# Fitting a minibinder to allophanate hydrolase 2 subunit 1

The surface covered by this 84-residue minibinder is a stretch of β-sheet and its neighboring loops on allophanate hydrolase 2 subunit 1 from Moritella. Nothing here is measured in the laboratory: structures and binding effects alike come from a model.

Target sequence, possibly a single domain: MQYQLDMIGYDAIMIRFTDTDNTQLLPVIYTLNQQLKSAPNLSTVIIDIIPSYQTLLVSFNILNMEQHQLADKLHAYVKRLLNTASPKSNHASPNTVNLITIPVCYHESLAPDLESLSQYSALSINDIIQIHSSTIYSCYAIGFMPNFAYLGDVDKRIQIPRHAKPKDQVAAGSLGIADNQTAIYPKSSPGGWQIIGQSPAALNTLSVGCQVKFSAISLDEFNRYDQKADA

Starting binder: MKKIKEIEFLIRKGNQLIILFILEDGKQLPPRSFIIKQSDDYSEMYKEIKKIVRDVYKEYGIKNGDPIKVINGPFFLDVSELLE

Modelled complex:
């Protein structure tokens, strides 16, 4: 497993893994994130750590450490983690499975792209819903806008490229697919993902490494969430 | 001049959006950033992203034409829309 450190401006360092598949990297990135957050010699230096598919962005207080000094310490942590080569270590990731269930209504009134996905995949709408809602997804990144969690991998049978031109408005709560990724739009924005449903729940903050499953709900049930929110 | 290989988007503490431009030779241009204002609609953020990308392309004389990889950002098949 190979990596590099990228200097990002003057106040951040990116740890970038260069030769490893995302599914194999996720436990490594999660473990490194936890180790750096708990490192006693870095706790007064590191401001924030942002994990993503193949990277961790480490932001730091330039008044407490120079960038190259942090780089040396980060090299030591990464090398130690990678040299704790793993088949004999029965250290399960400290991440116990934290399965988050999110309700989604796949009714056509909330799913403008579901019919075209059915045509594209040659699957019935009911099969698509069963495939999408029966899969357990991992969160690989938070980005684009606050709380936009990139989940994967979408089953290959229901993968579809995003729209060539983004829609001007995607409603808050919309659930989309783009290639192997699925996500819920936490707020309204332009967007190009294929929209196959909508969640009525207030979007909880997801974190990289968590697991998510979608639970299909009826349109009547979706509408009852709005009535509760009015309280 | 050089071509952009990737545009990478990251949000760090304080809702700071960071935009990284990585050239085909692996070098990075100076990062761009702004604070994302809390909103119920993020159309203004989209406009700011478009402006920043356009300004970088112009500043460095980068030609639009080849597909680029966009990481954790607004998905575009082609950034040509951003340059209009």
């Amino acid at each position: 497993m190979q990596y590099q450190l990228d200097m990002i401006g003057y106040d951040a360092i990116m740890i970038r893994f260069t030769d490893t598949d995302n599914t194999q990297l996720l436990p490594v990135i999660y473990t490194l994130n936890q180790q750096l957050k708990s490192a006693p010699n870095l706790s007064t230096v590191i401001i924030d750590i942002i994990p993503s598919y193949q990277t961790l962005l480490v932001s730091f207080n330039i008044l407490n450490m120079e960038q190259h000094q942090l780089a040396d310490k980060l090299h030591a942590y990464v090398k130690r983690l990678l040299n704790t080569a793993s088949p004999k270590s029965n250290h399960a990731s400290p991440n116990t499975v934290n399965l988050i269930t999110i309700p989604v209504c796949y009714h056509e009134s909330l799913a403008p792209d579901l019919e075209s996905l059915s045509q594209y995949s040659a699957l019935s709408i009911n099969d698509i819903i069963q495939i999408h809602s029966s899969t357990i997804y991992s969160c690989y990144a938070i980005g684009f806008m606050p709380n936009f969690a990139y989940l994967g991998d979408v089953d290959k049978r229901i993968q579809i490229p995003r729209h060539a031109k983004p829609k001007d408005q995607v409603a808050a709560g919309s659930l989309g697919i783009a290639d192997n990724q699925t996500a819920i739009y936490p707020k309204s924005s332009p967007g190009g993902w294929q929209i196959i449903g909508q969640s009525p729940a207030a979007l909880n903050t997801l974190s990289v490494g968590c697991q998510v499953k979608f639970s299909a709900i009826s349109l009547d049930e979706f509408n009852r969430y709005d009535q509760k929110a009015d309280a | 001049m050089k071509k952009i290989k990737e545009i990478e988007f990251l949000i760090r503490k304080g809702n700071q959006l960071i935009i990284l431009f990585i050239l085909e030779d692996g070098k990075q241009l100076p990062p761009r950033s702004f604070i994302i204002k809390q909103s119920d609609d993020y159309s203004e953020m989209y406009k700011e992203i478009k402006k920043i990308v356009r300004d970088v392309y112009k500043e460095y004389g980068i030609k639009n034409g080849d597909p680029i990889k966009v990481i954790n950002g607004p998905f575009f098949l082609d950034v040509s829309e951003l340059l209009e």

Each mutant is compared with its parent, the best design so far. All edits are in the binder, and target residues are marked as such.

## Loop contacts and the first strand

Q: Loop residues I36 and F76 rest on target P146 and P166, respectively. What do I36K and F76I do?

A: The pair is predicted to be deleterious. K36 has no lasting contact, and I76 lies against target R162 instead. Giving up both nonpolar contacts with prolines may be the cost.

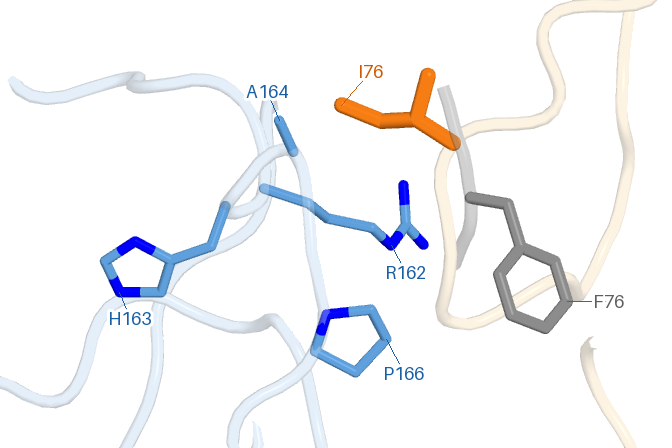
F76I near target R162 and P166, with the old side chain gray, the new one orange and target residues blue. In every panel, a dashed line is a polar contact in that particular model; the discussion ignores those that don't recur across predictions.

Q: Strand residue L10 touches target L57, while loop residue N72 hydrogen-bonds to target S52, Y150 and the F144 backbone. How does L10Q with N72K fare?

A: It scores far below the parent. The binder shifts, Q10 hydrogen-bonds to target T55, and K72 reaches target S52 and Y53. These contacts apparently cannot replace a hydrophobic contact and the backbone bond to target F144.

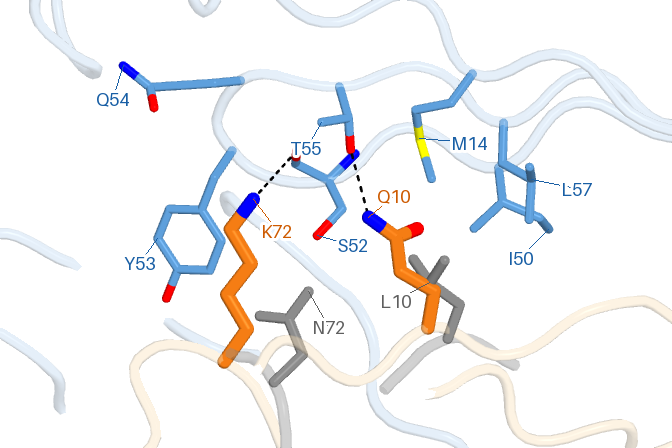
N72K and L10Q with target M14, S52, Y53, T55 and L57.

Q: What about N72A at that same loop position, together with E81G, where the second helix grazes target K165 and P166?

A: This mutant is a better predicted binder and becomes the parent. A72 keeps the backbone bond to target F144 and nestles against target Y150, while G81 makes no steady contact. A small side chain may suit position 72, though neither edit is tested alone.

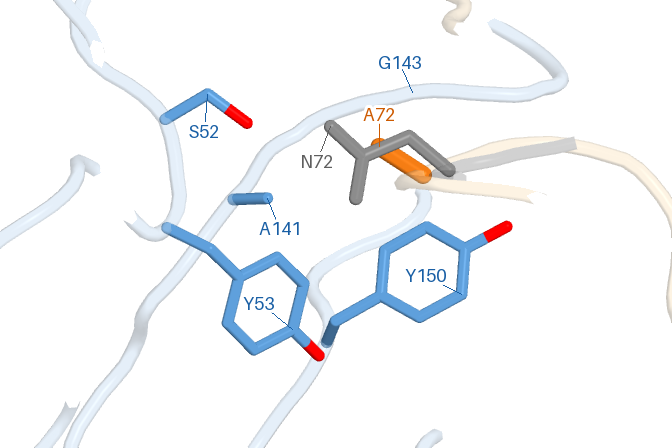
N72A among target S52, Y53, A141, G143 and Y150.

## The first strand and the loop before helix 1

Q: Strand residue I11 lies on target G143, M145 and P146. Loop residue D40 forms a salt bridge with target K187 and backbone bonds with target S188. What follows from I11L and D40T?

A: The mutant is less likely to bind, by the model. L11 only brushes target I50 and F144, and T40 loses its hold. Leucine branches differently from isoleucine and may fit less snugly, while threonine has no charge to pair with lysine.

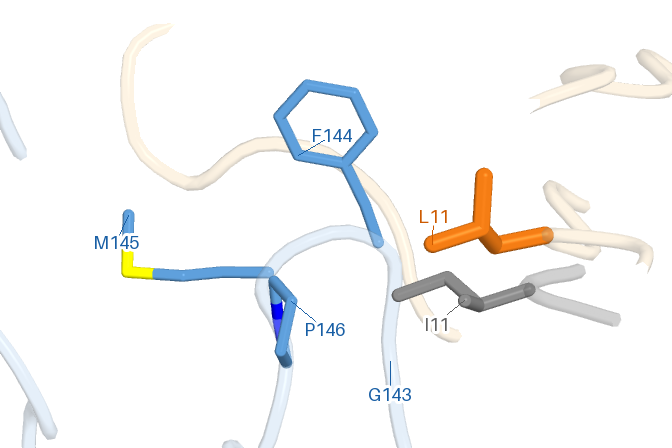
I11L beside target G143, F144, M145 and P146.

Q: In the same loop as D40, D41 hydrogen-bonds to target Q169 and S188. Y42 covers target M145, P146 and K187 and shares a backbone bond with target S188. What happens with D41E and Y42E?

A: They are predicted to be deleterious. Neither glutamate engages the target, and the binder moves. A charged side chain is probably a poor substitute for a ring on this largely nonpolar patch.

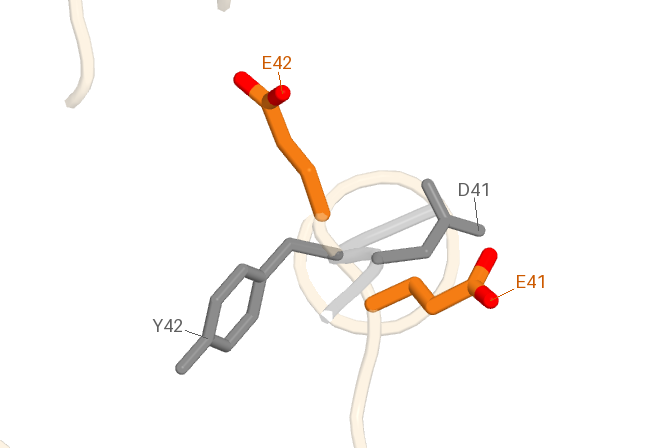
Y42E and D41E, with the old binder laid onto the new pose and no target residue close enough to draw.

Q: Loop residue Q28 skims target D6, M7, I8 and R16, and G81 has no steady partner. How do Q28K and G81E compare?

A: They score above the parent and are both kept, restoring the original E81. K28 forms a salt bridge with target D6, and E81 rests on target P166. Either the charge pair or glutamate's greater helix propensity could help.

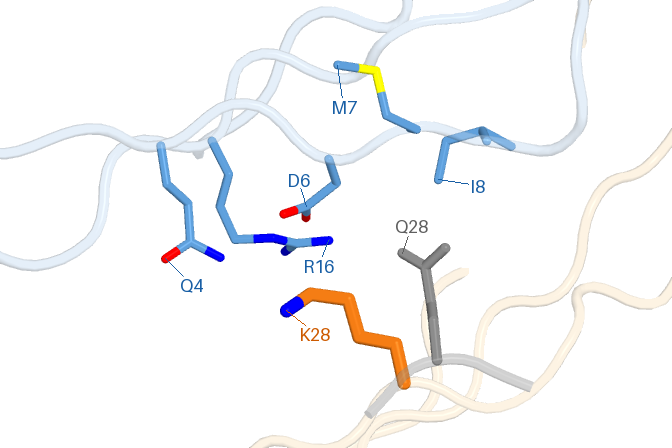
Q28K near target Q4, D6, I8 and R16.

Q: With Y42 on target M145, P146 and K187, and E81 on target P166, what is the effect of Y42S and E81L?

A: The result is a much poorer predicted binder. S42 touches only target S189, L81 finds no partner, and D40 loses its salt bridge. Serine is probably too small to cover the surface the ring occupied.

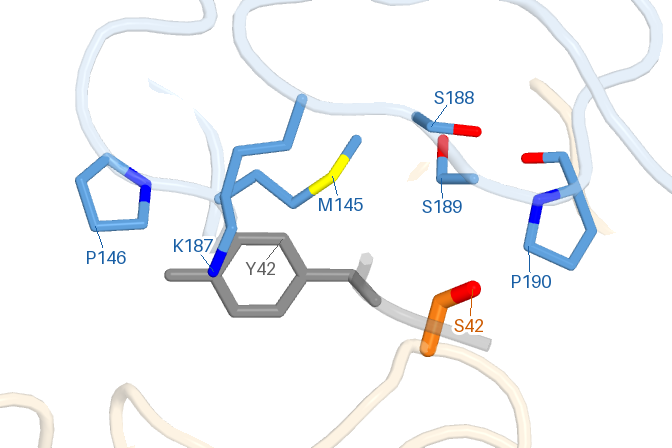
Y42S with target M145, P146, K187 and S189.

Q: I11 sits on target G143, M145 and P146, and L20, in the second strand, meets target M14. How does I11P with L20Q do?

A: It is predicted to be strongly deleterious. Both new residues make only glancing contacts. Proline lacks the backbone NH used in strand pairing, and glutamine is a polar replacement at a hydrophobic contact, so both may contribute.

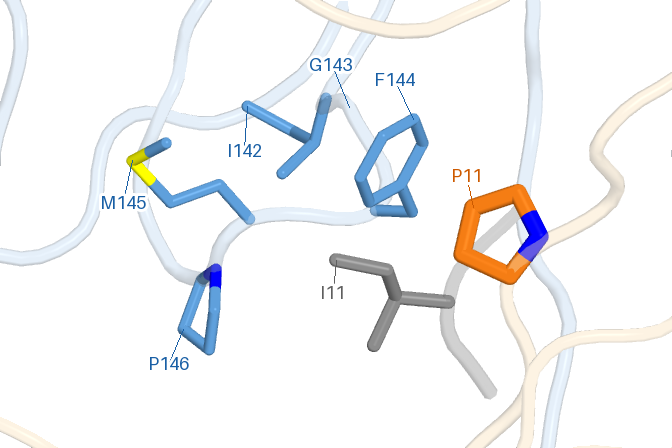
I11P beside target G143, F144, M145 and P146.

## Helix 1 and the loop facing target Y150

Q: S43 in the first helix touches target P190, and the backbone of loop residue G73 hydrogen-bonds to target Y150. What comes of S43E and G73P?

A: By the model, this mutant is far less likely to bind. P73 keeps the bond, but E43 loses contact and the binder shifts, pulling I11 from its usual partners. The loop may need a backbone shape that glycine allows.

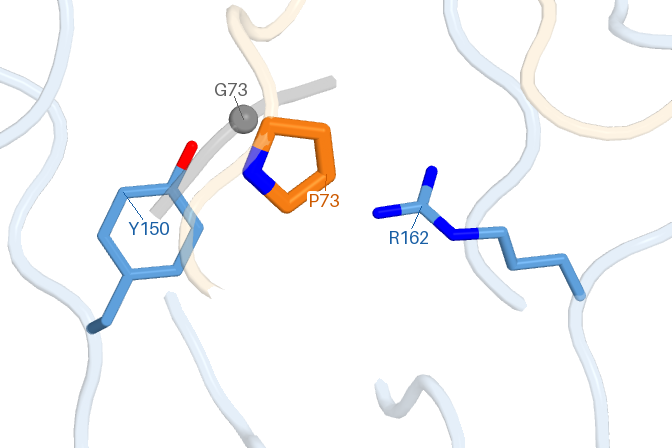
G73P near target Y150 and R162.

Q: A72 contacts target F144 and Y150, while F75, in the same loop, lies on target R162 and bonds to it through the backbone. Where do A72I and F75N land?

A: They score below the parent. I72 touches target Y53, A141 and Y150 but loses its backbone bonds. N75 keeps its bond and meets target W193. Extra bulk at 72 may push the backbone from its partners.

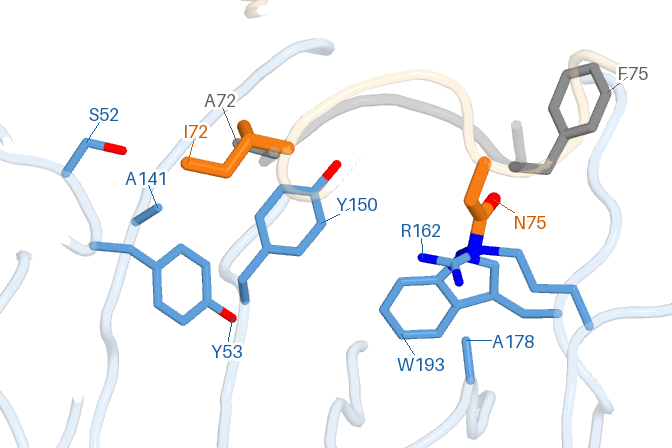
F75N and A72I with target Y53, A141, Y150, R162 and W193.

Q: Strand residue E6 lightly touches target R16, and Y42 covers target M145, P146 and K187. What if E6T accompanies Y42E?

A: This is a far poorer predicted binder. T6 has no steady contact, E42 merely skims its patch, and a shift brings K28 near the like-charged target R16. Every mutant lacking Y42 has lost ground, suggesting that the ring matters, although each carries a second edit.

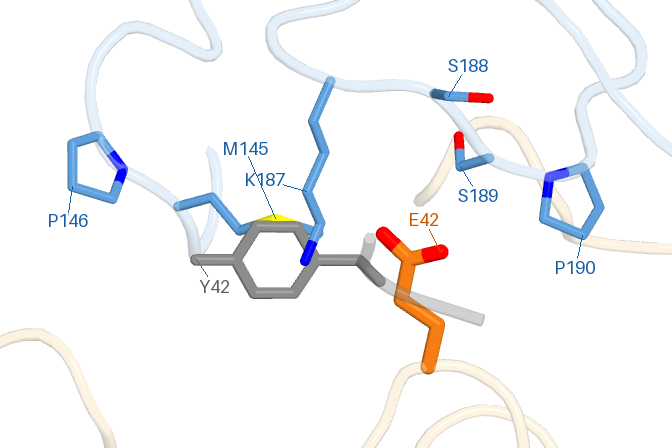
Y42E with target M145, P146, K187, S188 and P190.

## The binder's sheet and adjoining contacts

Q: Strand residue E8 forms a salt bridge with target R16, while L23, in the second strand, has no steady target contact. What do E8Q and L23E bring?

A: They are predicted to be beneficial, and both enter the parent. Q8 hydrogen-bonds to target T55, E6 takes over the bridge to target R16, and P31 meets target G9. E23 stays off the target, so contacts do not explain its role. The gain may come from engaging both polar target residues at once.

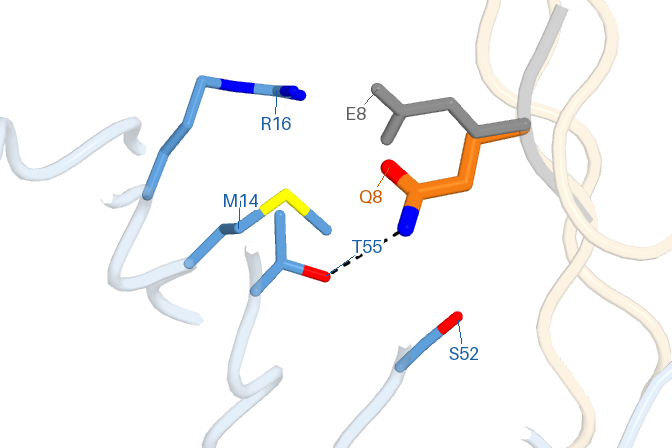
E8Q among target M14, R16, S52 and T55.

Q: Y46 in the first helix contacts target F144 and P190, and G73 bonds to target Y150. How does Y46L with G73I perform?

A: It scores well below the parent, a large drop. I73 retains the bond, but L46 loses contact, and the binder shifts, breaking the E6 and Q8 interactions. Leucine may lack the ring's reach, and isoleucine, like proline, may restrict the loop.

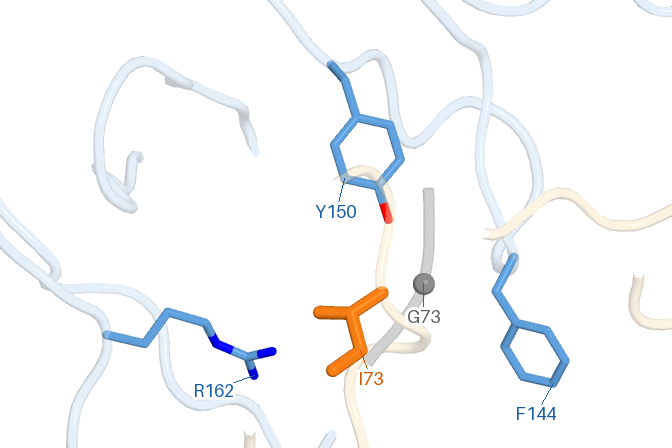
G73I near target F144, Y150 and R162.

Q: I22 in the second strand grazes target R16, and loop residue L77 has no lasting partner there. What about I22V and L77F?

A: The mutant is a poorer predicted binder. Both positions relate to the target much as before, so the contacts leave this unexplained. Packing within the binder may be responsible.

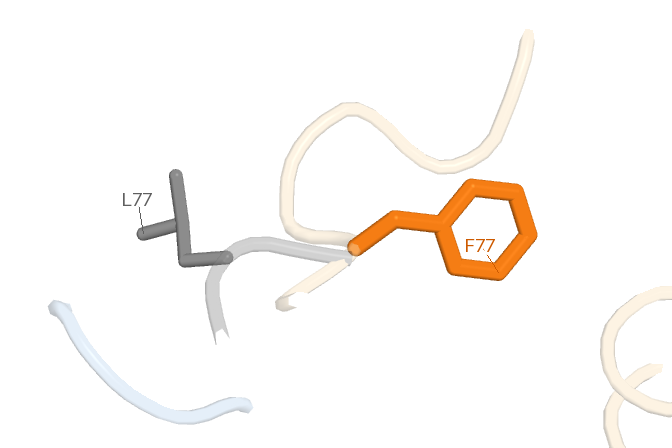
L77F, with the old binder laid onto the new pose and no target residue close enough to draw.

Q: Q8 bonds to target T55, and I18 in the second strand brushes target L57. What is the outcome of Q8R and I18W?

A: The model finds binding much less likely. R8 bonds to target Q54 and W18 meets target I8, but the binder shifts and E6 loses its salt bridge. The larger side chains may crowd the target's sheet.

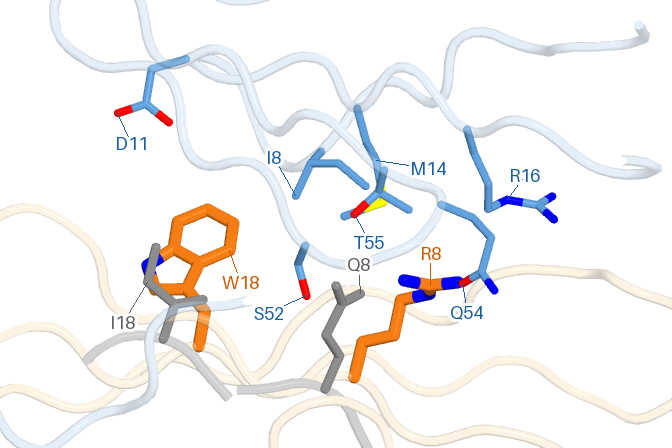
Q8R and I18W with target I8, R16, Q54 and T55.

Q: I11 rests on target G143, M145 and P146, and F75 on target R162. How do I11F and F75E fare?

A: They are predicted to be deleterious. F11 keeps those partners and adds target F144, while E75 gains a salt bridge with target R162. These contacts do not explain the drop, though P31 does lose target I8 and G9.

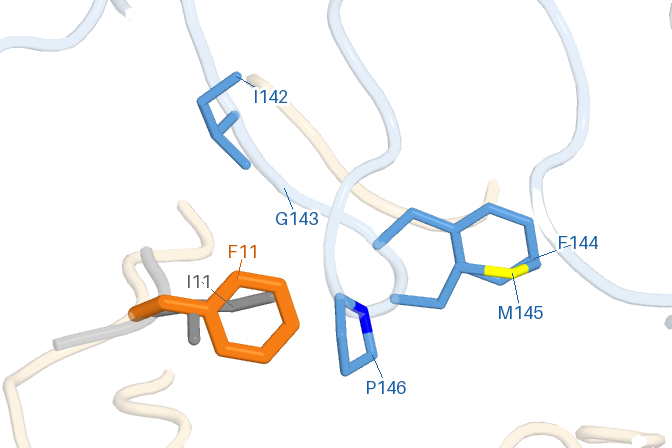
I11F beside target G143, F144, M145 and P146.

Q: Loop residue K13 lies against target D48 and bonds to it through the backbone. I49 in the first helix touches target F144. What results from K13F and I49L?

A: The mutant scores far below the parent. L49 still touches target F144, but F13 moves to target S59 as the binder shifts. An aromatic ring probably suits the acidic site less well than lysine.

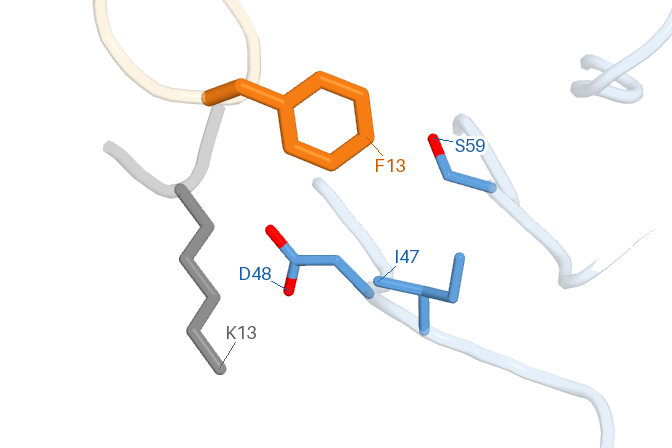
K13F near target I47, D48 and S59.

Q: D41 hydrogen-bonds to target S188, while A72 has its backbone bond to target F144 and touches target Y150. What do D41E and A72P do?

A: They make a much poorer predicted binder. E41 loses contact, and P72 lies against target Y53 and A141 without the backbone bond. Proline has no NH to donate, and glutamate may be too long for the serine contact.

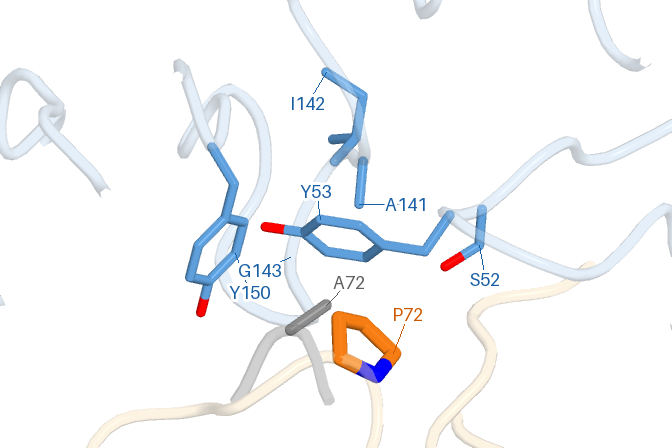
A72P among target Y53, A141, G143 and Y150.

## The whole interface

The best design carries E8Q, L23E, Q28K and N72A. It scores far above the start, with a confidently predicted interface.

Final binder: MKKIKEIQFLIRKGNQLIILFIEEDGKKLPPRSFIIKQSDDYSEMYKEIKKIVRDVYKEYGIKNGDPIKVIAGPFFLDVSELLE

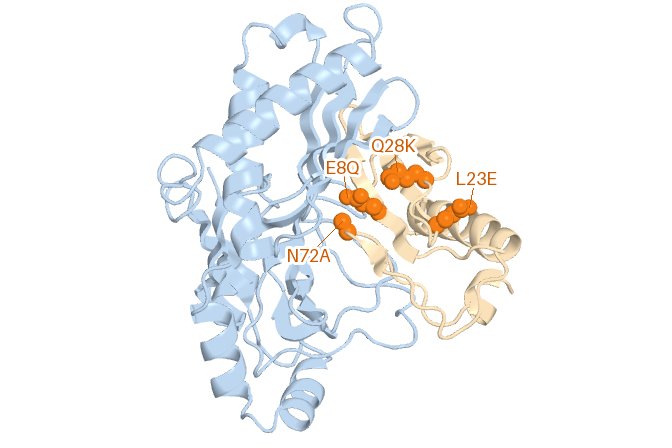
The final complex, with the target pale blue, the binder pale orange and side chains that differ from the start as orange spheres.

Because the edits come in pairs, preferences at single positions are inferences. The predictions favor nonpolar cover for the target loop from G143 to P146, supplied by binder I11, I36, Y42, M45, Y46, I49 and P74, with isoleucine at 11 and aromatic rings at 42 and 46. They also favor a small residue at binder 72 that preserves the backbone bond to target F144, followed by glycine at 73.

On the target's sheet, the favored binder keeps L10 and L20 as hydrophobic contacts. Around them, binder E6 pairs with target R16, Q8 with target T55, R12 with target D11, K13 with target D48, and K28 with target D6. Binder aspartates at 40 and 41 hold target K187 and S188.

The predictions disfavor binder prolines at 11, 72 and 73, small or acidic replacements for Y42, and added bulk at 8, 18 and 72. New contacts tend not to pay when they displace the binder or cost it a backbone hydrogen bond.